# Fitting a minibinder to an acetyltransferase, change by change

The surface this binder covered on ribosomal-protein-alanine N-acetyltransferase from Methanococcus had two parts. One was a strand near the target's N-terminus, with backbone groups available for hydrogen bonding. The other was a neighboring helix and the loop leading into it, where greasy side chains sat among charged ones.

The target's sequence: MEKVVIRNARKNDINEIMNIEYDSFDEGISESRNAFLNRILTFSDGFLVLEVNSKVSGYISSEIWEYLENIDEKMFDLDHDIKKVHNSNGSELYVSSIGVLKEHRKKGYGNLLFTELIKRITKKYKISSMILTVSEKWNDAIKLYEKNGFKEISRIKEFFEDDECSDGILMRKYI

The starting design, a 69-residue minibinder: DPPDEIVFDFGNAEYRASAIRRMQEALARAPESSLERLQEKYERAARFLETGSGDPIAAYHRIIDVLYA

Structure prediction before any mutation:
């Protein structure tokens, strides 16, 4: 059995987080080092890593938004600046990214990160809903979110800049 | 409240014994209204820790629920 540790990300985790990002996502979908650094520094409570045998092998990042029933699609832009939108007094948790190294997938670690984030944030912050985007191509991620009570509310056509220009599926869960 | 760092070392016998002991201590402090539910979670988690049989994801959640109820 592997030794698993879940903890908040630190600035020094950035190289391993970027390794996971590039392992998980194609060039047109992966986000920048600066975006991840800003997330760690701006909302560390909402940024978790998962270690397997002392190696950072998974992560989840988030930020808190003011709730809007009708969401401007630009809020979901890759590499957006968390400092401009994060509001700890908001009521909606945006899960901005989740990744697990290929060698550790299908072991439930993504679900573990996701459920642990929810537990920590809902205990400390007044969250009434959660929202995210996911590529229509990422069936495992979509299944994870549906298992956690998320439902599709709309789609952003050709949201991702991959070769297929895949749609982004907007999913929301009310708590 | 759960700690900022959560450790699961299911392959380590000292960890498994400690996790069982910590859960038993938490049950001793549990309110009467939640004791039956937490006892059931404890029994399933302890069986997993002793046998290695079952779903480790369910074990993670049961252990957390018992320790930090």

In the starting model, the binder paired its first strand with the target's strand and laid its third helix against the target's helix. Each variant was made from the best design so far and compared with it. All structures and shifts in binding described here were computed, not measured.

## 1. Pro2Gln + Glu5Val + Val7Lys

In the binder's opening loop, Pro2 rested on target Lys123 and Glu5 on target Val5 and Arg7. On its strand, Val7 touched target Lys3 and Val5. Together, the changes made predicted binding far worse.

The variant could not be placed reliably on the target. Lys7 may have been repelled by target Lys3, but no single change could be blamed.

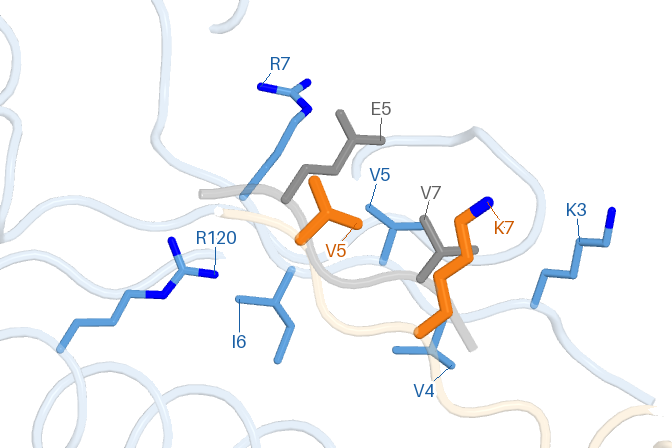
Glu5Val and Val7Lys near target Lys3, Val5 and Arg7, with old side chains gray, new ones orange and target residues blue. Throughout, dashed lines are the polar contacts of just the one model drawn; only those that persist from model to model count as bonds in the text.

## 2. Pro3Tyr + Ile6Asn + Phe8Asn

The backbone of binder Pro3 hydrogen-bonded to target Arg120. Binder Ile6 and Phe8 paired with the backbones of target Ile6 and Val4, and leaned on target Glu116 and Val4, respectively. Relative to the starting design, this variant was predicted to strongly disfavor complex formation.

No dependable arrangement emerged. Asparagine is polar and a poor strand former, so two of them may have undermined the pairing, though Tyr3 could also have contributed.

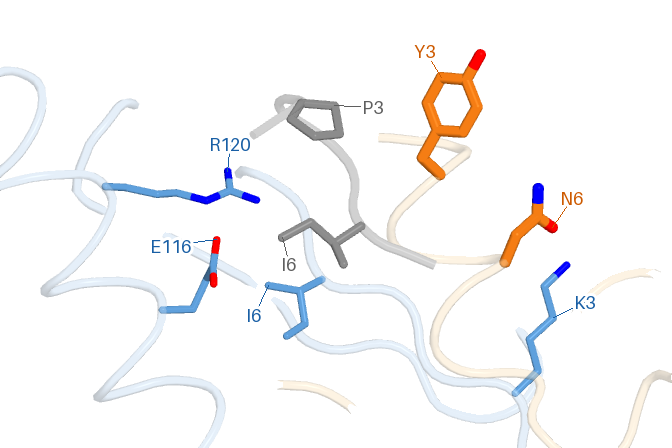
Ile6Asn and Pro3Tyr, laid onto the earlier design's pose, near target Lys3, Ile6, Glu116 and Arg120.

## 3. Ile6Leu

Binder Ile6, paired with target Ile6 and touching target Glu116, was swapped for its isomer. The thing to know about Ile6Leu is that it strengthened the modelled interaction, and it was carried forward.

Leucine made the same contacts, so they did not explain the gain. Branching farther from the backbone may simply have allowed an easier fit.

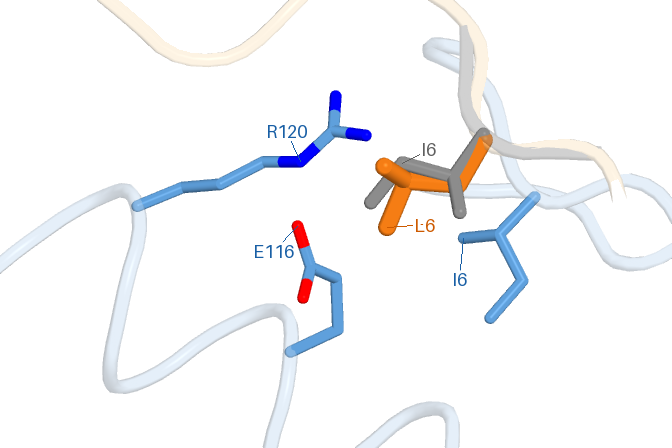
Ile6Leu beside target Ile6, Glu116 and Arg120.

## 4. His61Phe

His61, on the binder's third helix, lay against target Asn111, Leu112 and Thr115. In brief, His61Phe looked neutral for predicted binding and was not kept.

Phenylalanine retained target Leu112 and Thr115 but lost Asn111, while binder Asp1 gained a salt bridge to target Lys123. These differences may have cancelled out.

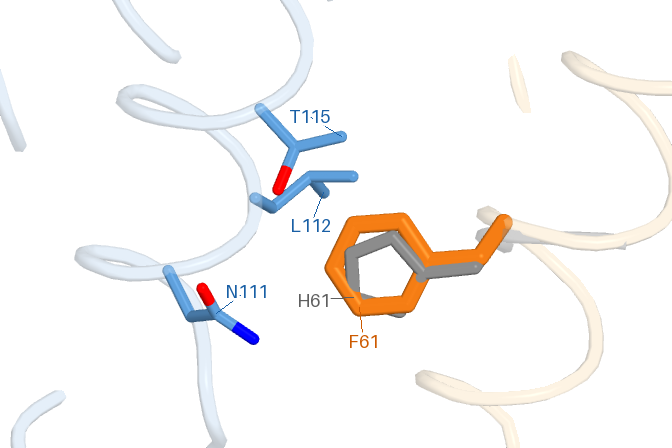
His61Phe with target Asn111, Leu112 and Thr115.

## 5. Asp9Glu + Pro56Leu + Ile57Gln

Asp9 on the binder's strand touched target Lys3. In its third helix, Pro56 had no consistent partner and Ile57 sat on target Lys107 and Gly108. With these changes in place, the binder was expected to hold the target more loosely.

Glu9 added a salt bridge to target Lys3, Gln57 kept isoleucine's neighbors, and Leu56 found no regular partner. An exposed leucine or a less greasy position 57 might have outweighed the new bridge.

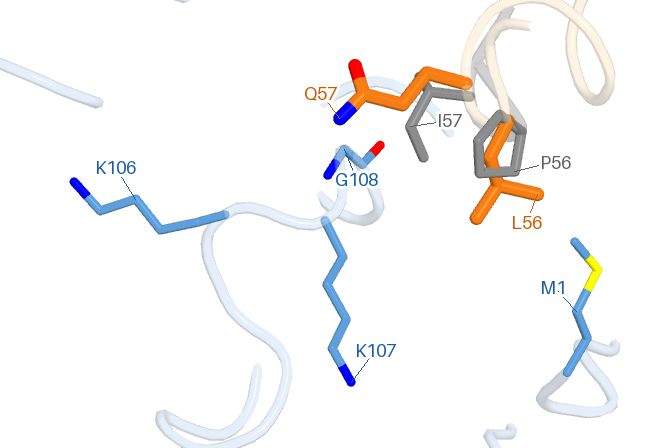
Ile57Gln and Pro56Leu near target Met1, Lys107 and Gly108.

## 6. Pro56Glu

Binder Pro56, which made no lasting contact with the target, was changed alone. All told, the Pro56Glu variant was predicted to bind more strongly and became the best design so far.

Glu56 only grazed target Met1, hardly enough to explain the result. A negative charge often stabilizes the beginning of a helix, and here it might also have complemented nearby target Lys107.

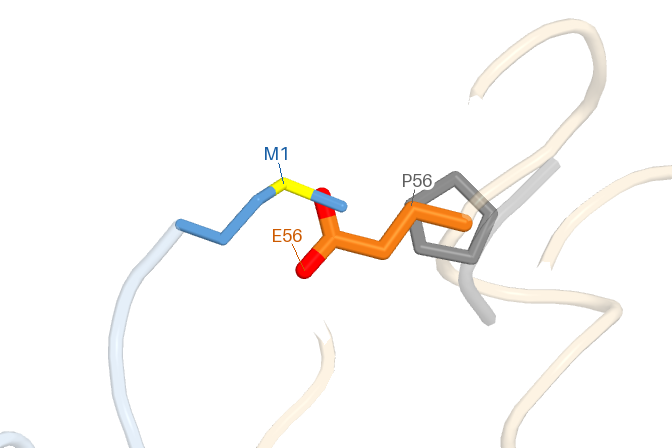
Pro56Glu near target Met1.

## 7. Glu56Leu

The binder's new Glu56, just brushing target Met1, became leucine. This made the binder's computed binding far worse, so glutamate stayed.

Leu56 skimmed target Lys107 and Tyr109, and binder Phe8 lost its packing against target Val4. Leucine at 56 had now appeared in two setbacks, suggesting that the site offered too little burial for a large greasy side chain.

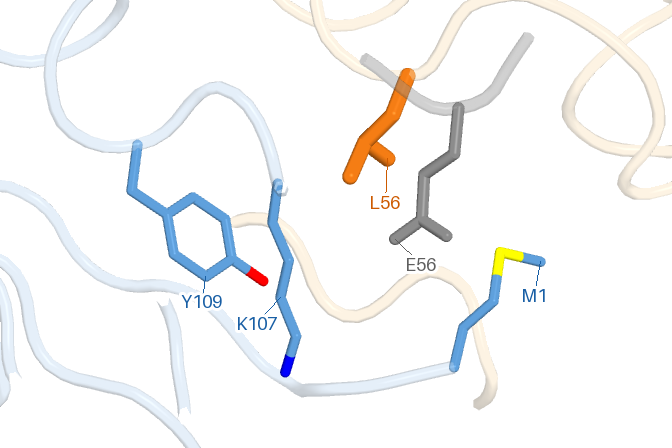
Glu56Leu with target Met1, Lys107 and Tyr109.

## 8. Phe10Tyr

Phe10, in the loop after the binder's strand, rested on target Met1. Compared with the best design so far, Phe10Tyr was predicted to disfavor the complex heavily.

The binder's position became uncertain, leaving no contacts to interpret. Tyrosine adds only a hydroxyl, but burying that group without a hydrogen-bond partner is costly, which could have been the problem here.

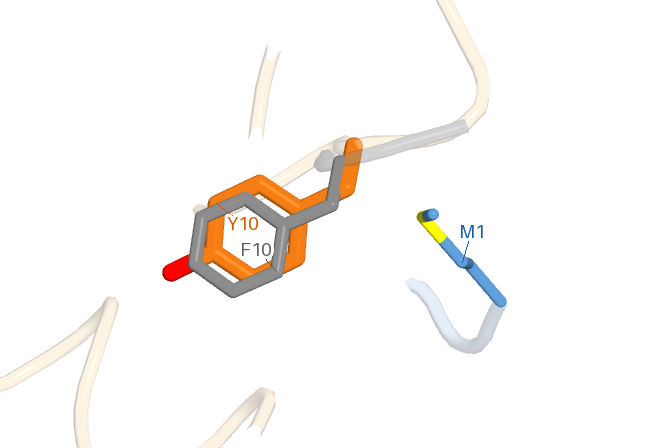
Phe10Tyr beside target Met1.

## 9. Phe8Leu

Binder Phe8 met target Val4 through both a backbone hydrogen bond and packing. The main point about Phe8Leu is that it weakened the predicted interaction.

The hydrogen bond survived, but the packing did not. Binder Tyr60 also lost target Val4, and binder Ile57 left target Lys107 and Gly108. Although binder Leu6 gained packing against target Ile6 and Leu112, the larger ring at position 8 probably seated strand and helix better.

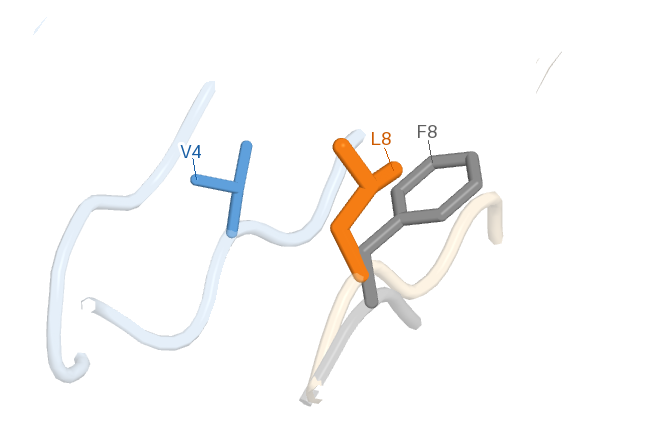
Phe8Leu beside target Val4.

## 10. His61Phe

Binder His61 still touched target Asn111, Leu112 and Thr115, now in a design carrying Glu56. In short, His61Phe helped predicted binding this time, and it was kept.

The binder shifted, setting Phe61 against target Tyr109 and Leu112, natural partners for a nonpolar ring. Binder Phe10 gained a backbone hydrogen bond with target Glu2, while binder Leu6 and Phe8 packed against target Ile6 and Leu112, respectively. In exchange, binder Tyr60 left target Val4 and Leu112, and binder Ile57 left target Gly108. The longer strand pairing may explain why a once neutral change now paid off.

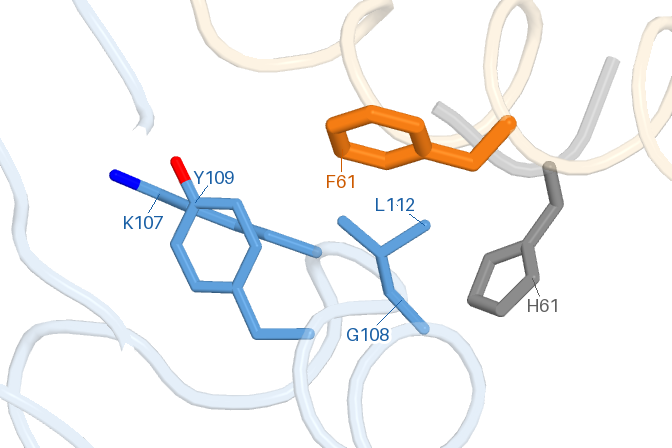
His61Phe near target Tyr109 and Leu112, with the old binder laid onto the new pose.

## 11. Tyr60Arg

Tyr60, on the binder's third helix, no longer had a regular target partner. Once arginine replaced it, the binder was modelled as holding on more loosely.

Arg60 hydrogen-bonded to the backbone of target Lys107 and touched Tyr109. The binder moved, its Phe61 picking up target Asn111 and Thr115, its Ile57 losing target Tyr109, and its Phe10 losing both hydrogen bond and packing with target Glu2. The new contacts apparently did not repay the shorter pairing.

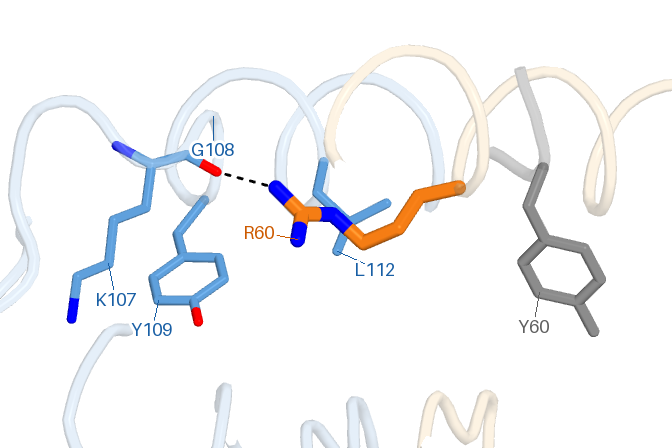
Tyr60Arg near target Lys107 and Tyr109, with the old binder laid onto the new pose.

## 12. Glu5Ala + Leu6Tyr + Ala58Gly

Binder Glu5 touched target Val5, binder Leu6 lay against target Ile6 and Glu116, and binder Ala58 met target Lys107. Taken together, the changes gave stronger computed binding, and all three were carried forward.

Tyr6 kept the backbone pairing and the contact with target Glu116, but not the packing against target Ile6. Ala5 and Gly58 made only glancing contacts. Binder Asp1 gained a salt bridge to target Lys3, and binder Pro2 settled on target Arg7. A better seated opening loop may have helped, though this variant could not assign credit.

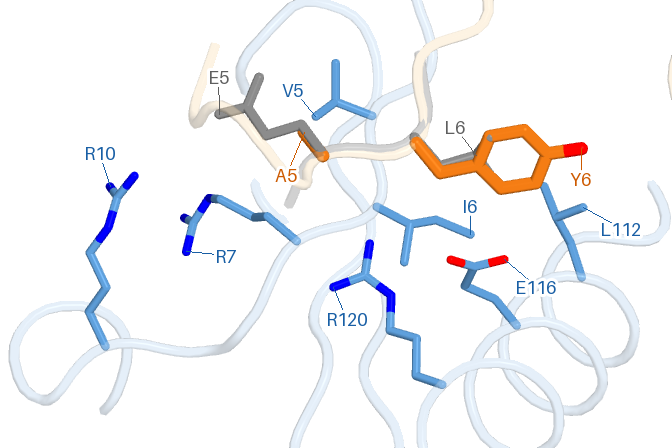
Leu6Tyr and Glu5Ala with target Val5, Ile6, Arg7 and Glu116.

## 13. Ala5Glu

Binder Ala5, lightly touching target Val5, Ile6, Arg7 and Arg120, was returned to glutamate. The reversal made predicted binding far worse.

No trustworthy bound structure resulted. Alanine evidently mattered in this design, perhaps by leaving the loop room to settle. Earlier designs had accommodated Glu5, so the size of the penalty probably depended on Tyr6 or Gly58.

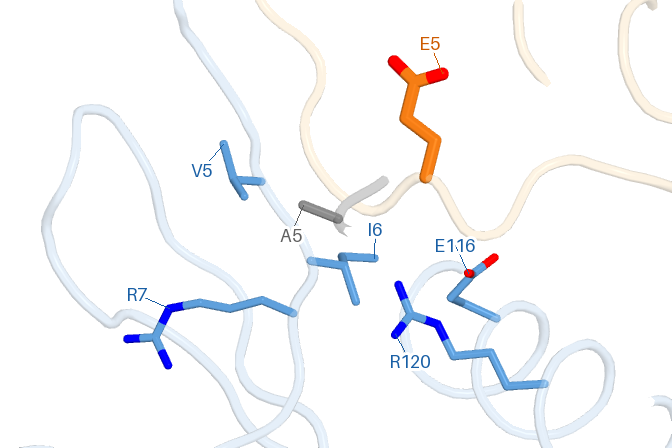
Ala5Glu, laid onto the earlier design's pose, near target Val5, Arg7 and Arg120.

## 14. Leu49Ser

Leu49, in the binder's second helix, scarcely reached target Met1. Against the best design so far, Leu49Ser was computed to disfavor complex formation by a wide margin.

The binder had no convincing placement. Losing so faint a contact would not explain that; more likely, leucine supported the binder's own core in a way that small, polar serine could not.

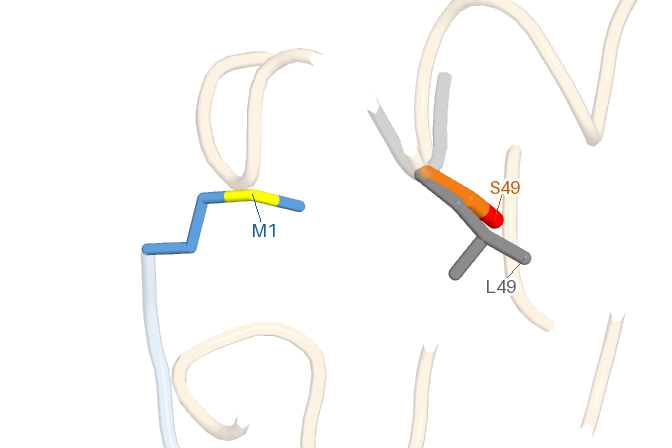
Leu49Ser, laid onto the earlier design's pose, near target Met1.

## 15. Tyr6Leu

Binder Tyr6 paired with target Ile6 and leaned on target Glu116. The thing to note about Tyr6Leu is that it left the predicted interaction about the same, so tyrosine remained.

Leucine held both contacts and added packing against target Ile6. The two side chains seemed interchangeable, suggesting that tyrosine had not driven the gain in variant 12.

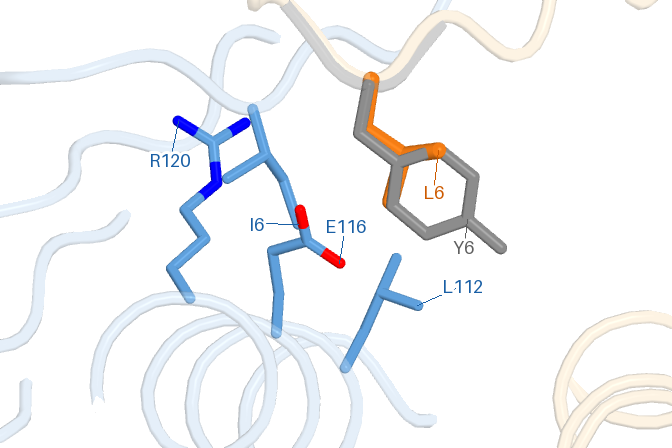
Tyr6Leu with target Ile6, Leu112, Glu116 and Arg120.

## 16. Tyr60Arg

Binder Tyr60, still without a consistent target contact, again became arginine. Put briefly, the change hurt predicted binding badly.

The binder shifted, bringing its Arg60, Phe61 and Ile64 against target Leu112, Asn111 and Lys119, respectively, while its Tyr68 hydrogen-bonded to target Glu116. However, binder Phe10 again let go of target Glu2, and binder Asp1 lost its bridge to target Lys3. Both arginine variants suggested that holding the target's N-terminal end mattered more than extra helix contacts.

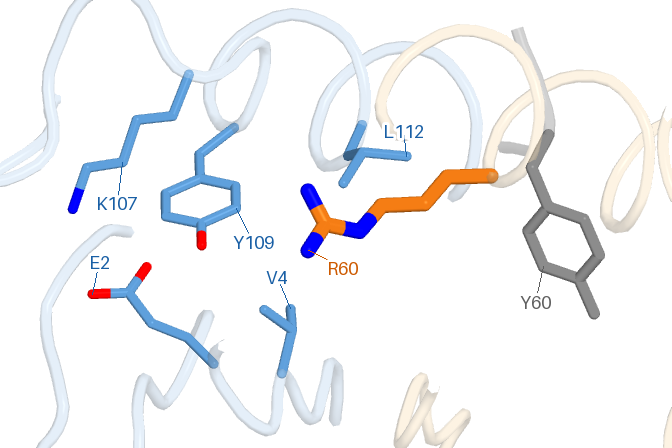
Tyr60Arg with target Glu2, Val4 and Leu112, the old binder laid onto the new pose.

## 17. Asp65Glu

Asp65, on the binder's third helix, just brushed target Asn111. With glutamate there, the binder was expected to bind much as before, and the change was not kept.

The longer side chain made a hydrogen bond to target Asn111 and a salt bridge to target Lys147. Competition from water and lost flexibility may have offset both.

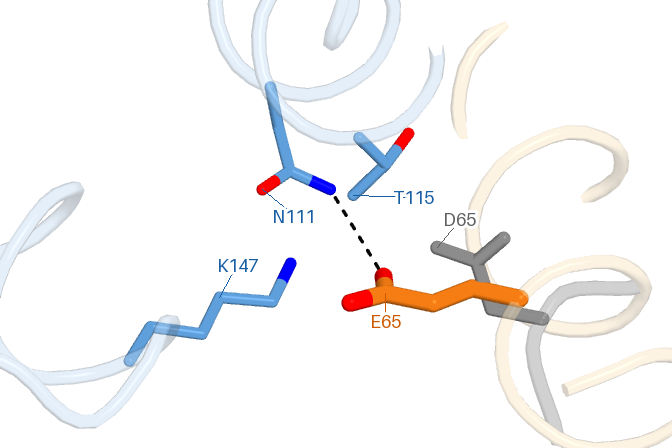
Asp65Glu with target Asn111, Thr115 and Lys147.

## What this target wants from a binder

The best design overall was variant 12: DPPDAYVFDFGNAEYRASAIRRMQEALARAPESSLERLQEKYERAARFLETGSGDEIGAYFRIIDVLYA

It differed from the start by Glu5Ala + Ile6Tyr + Pro56Glu + Ala58Gly + His61Phe, with far better predicted binding and a confidently modelled interface.

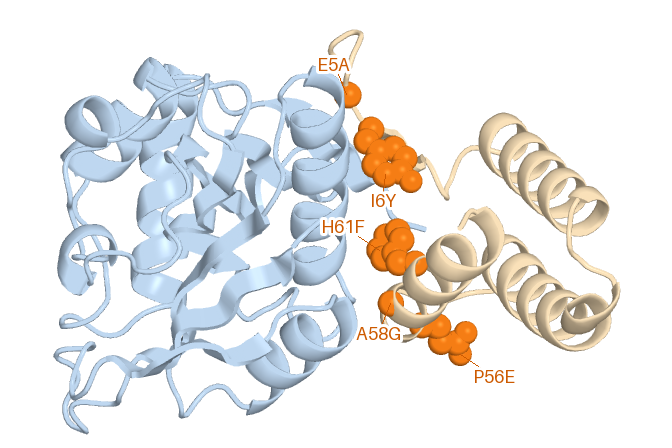
The whole final complex, with the target pale blue, the binder pale orange and side chains that differ from the start as orange spheres.

The predictions favored an extended backbone pairing, joining binder positions 6, 8 and 10 to target Ile6, Val4 and Glu2. Leucine or tyrosine suited position 6. Phenylalanine did best at 8, against target Val4 and Leu112, and at 10, against target Met1. In the binder's third helix, they favored glutamate at 56 and, alongside it, phenylalanine at 61 against target Tyr109 and Leu112.

Binder residues with little direct contact counted too: the models preferred a small alanine at 5, a greasy leucine at 49 and tyrosine at 60. They argued against shrinking the ring at 8, adding a hydroxyl at 10, or placing leucine at 56 or arginine at 60. Extra salt bridges did not guarantee a predicted gain, and new helix contacts did not make up for a shorter strand pairing.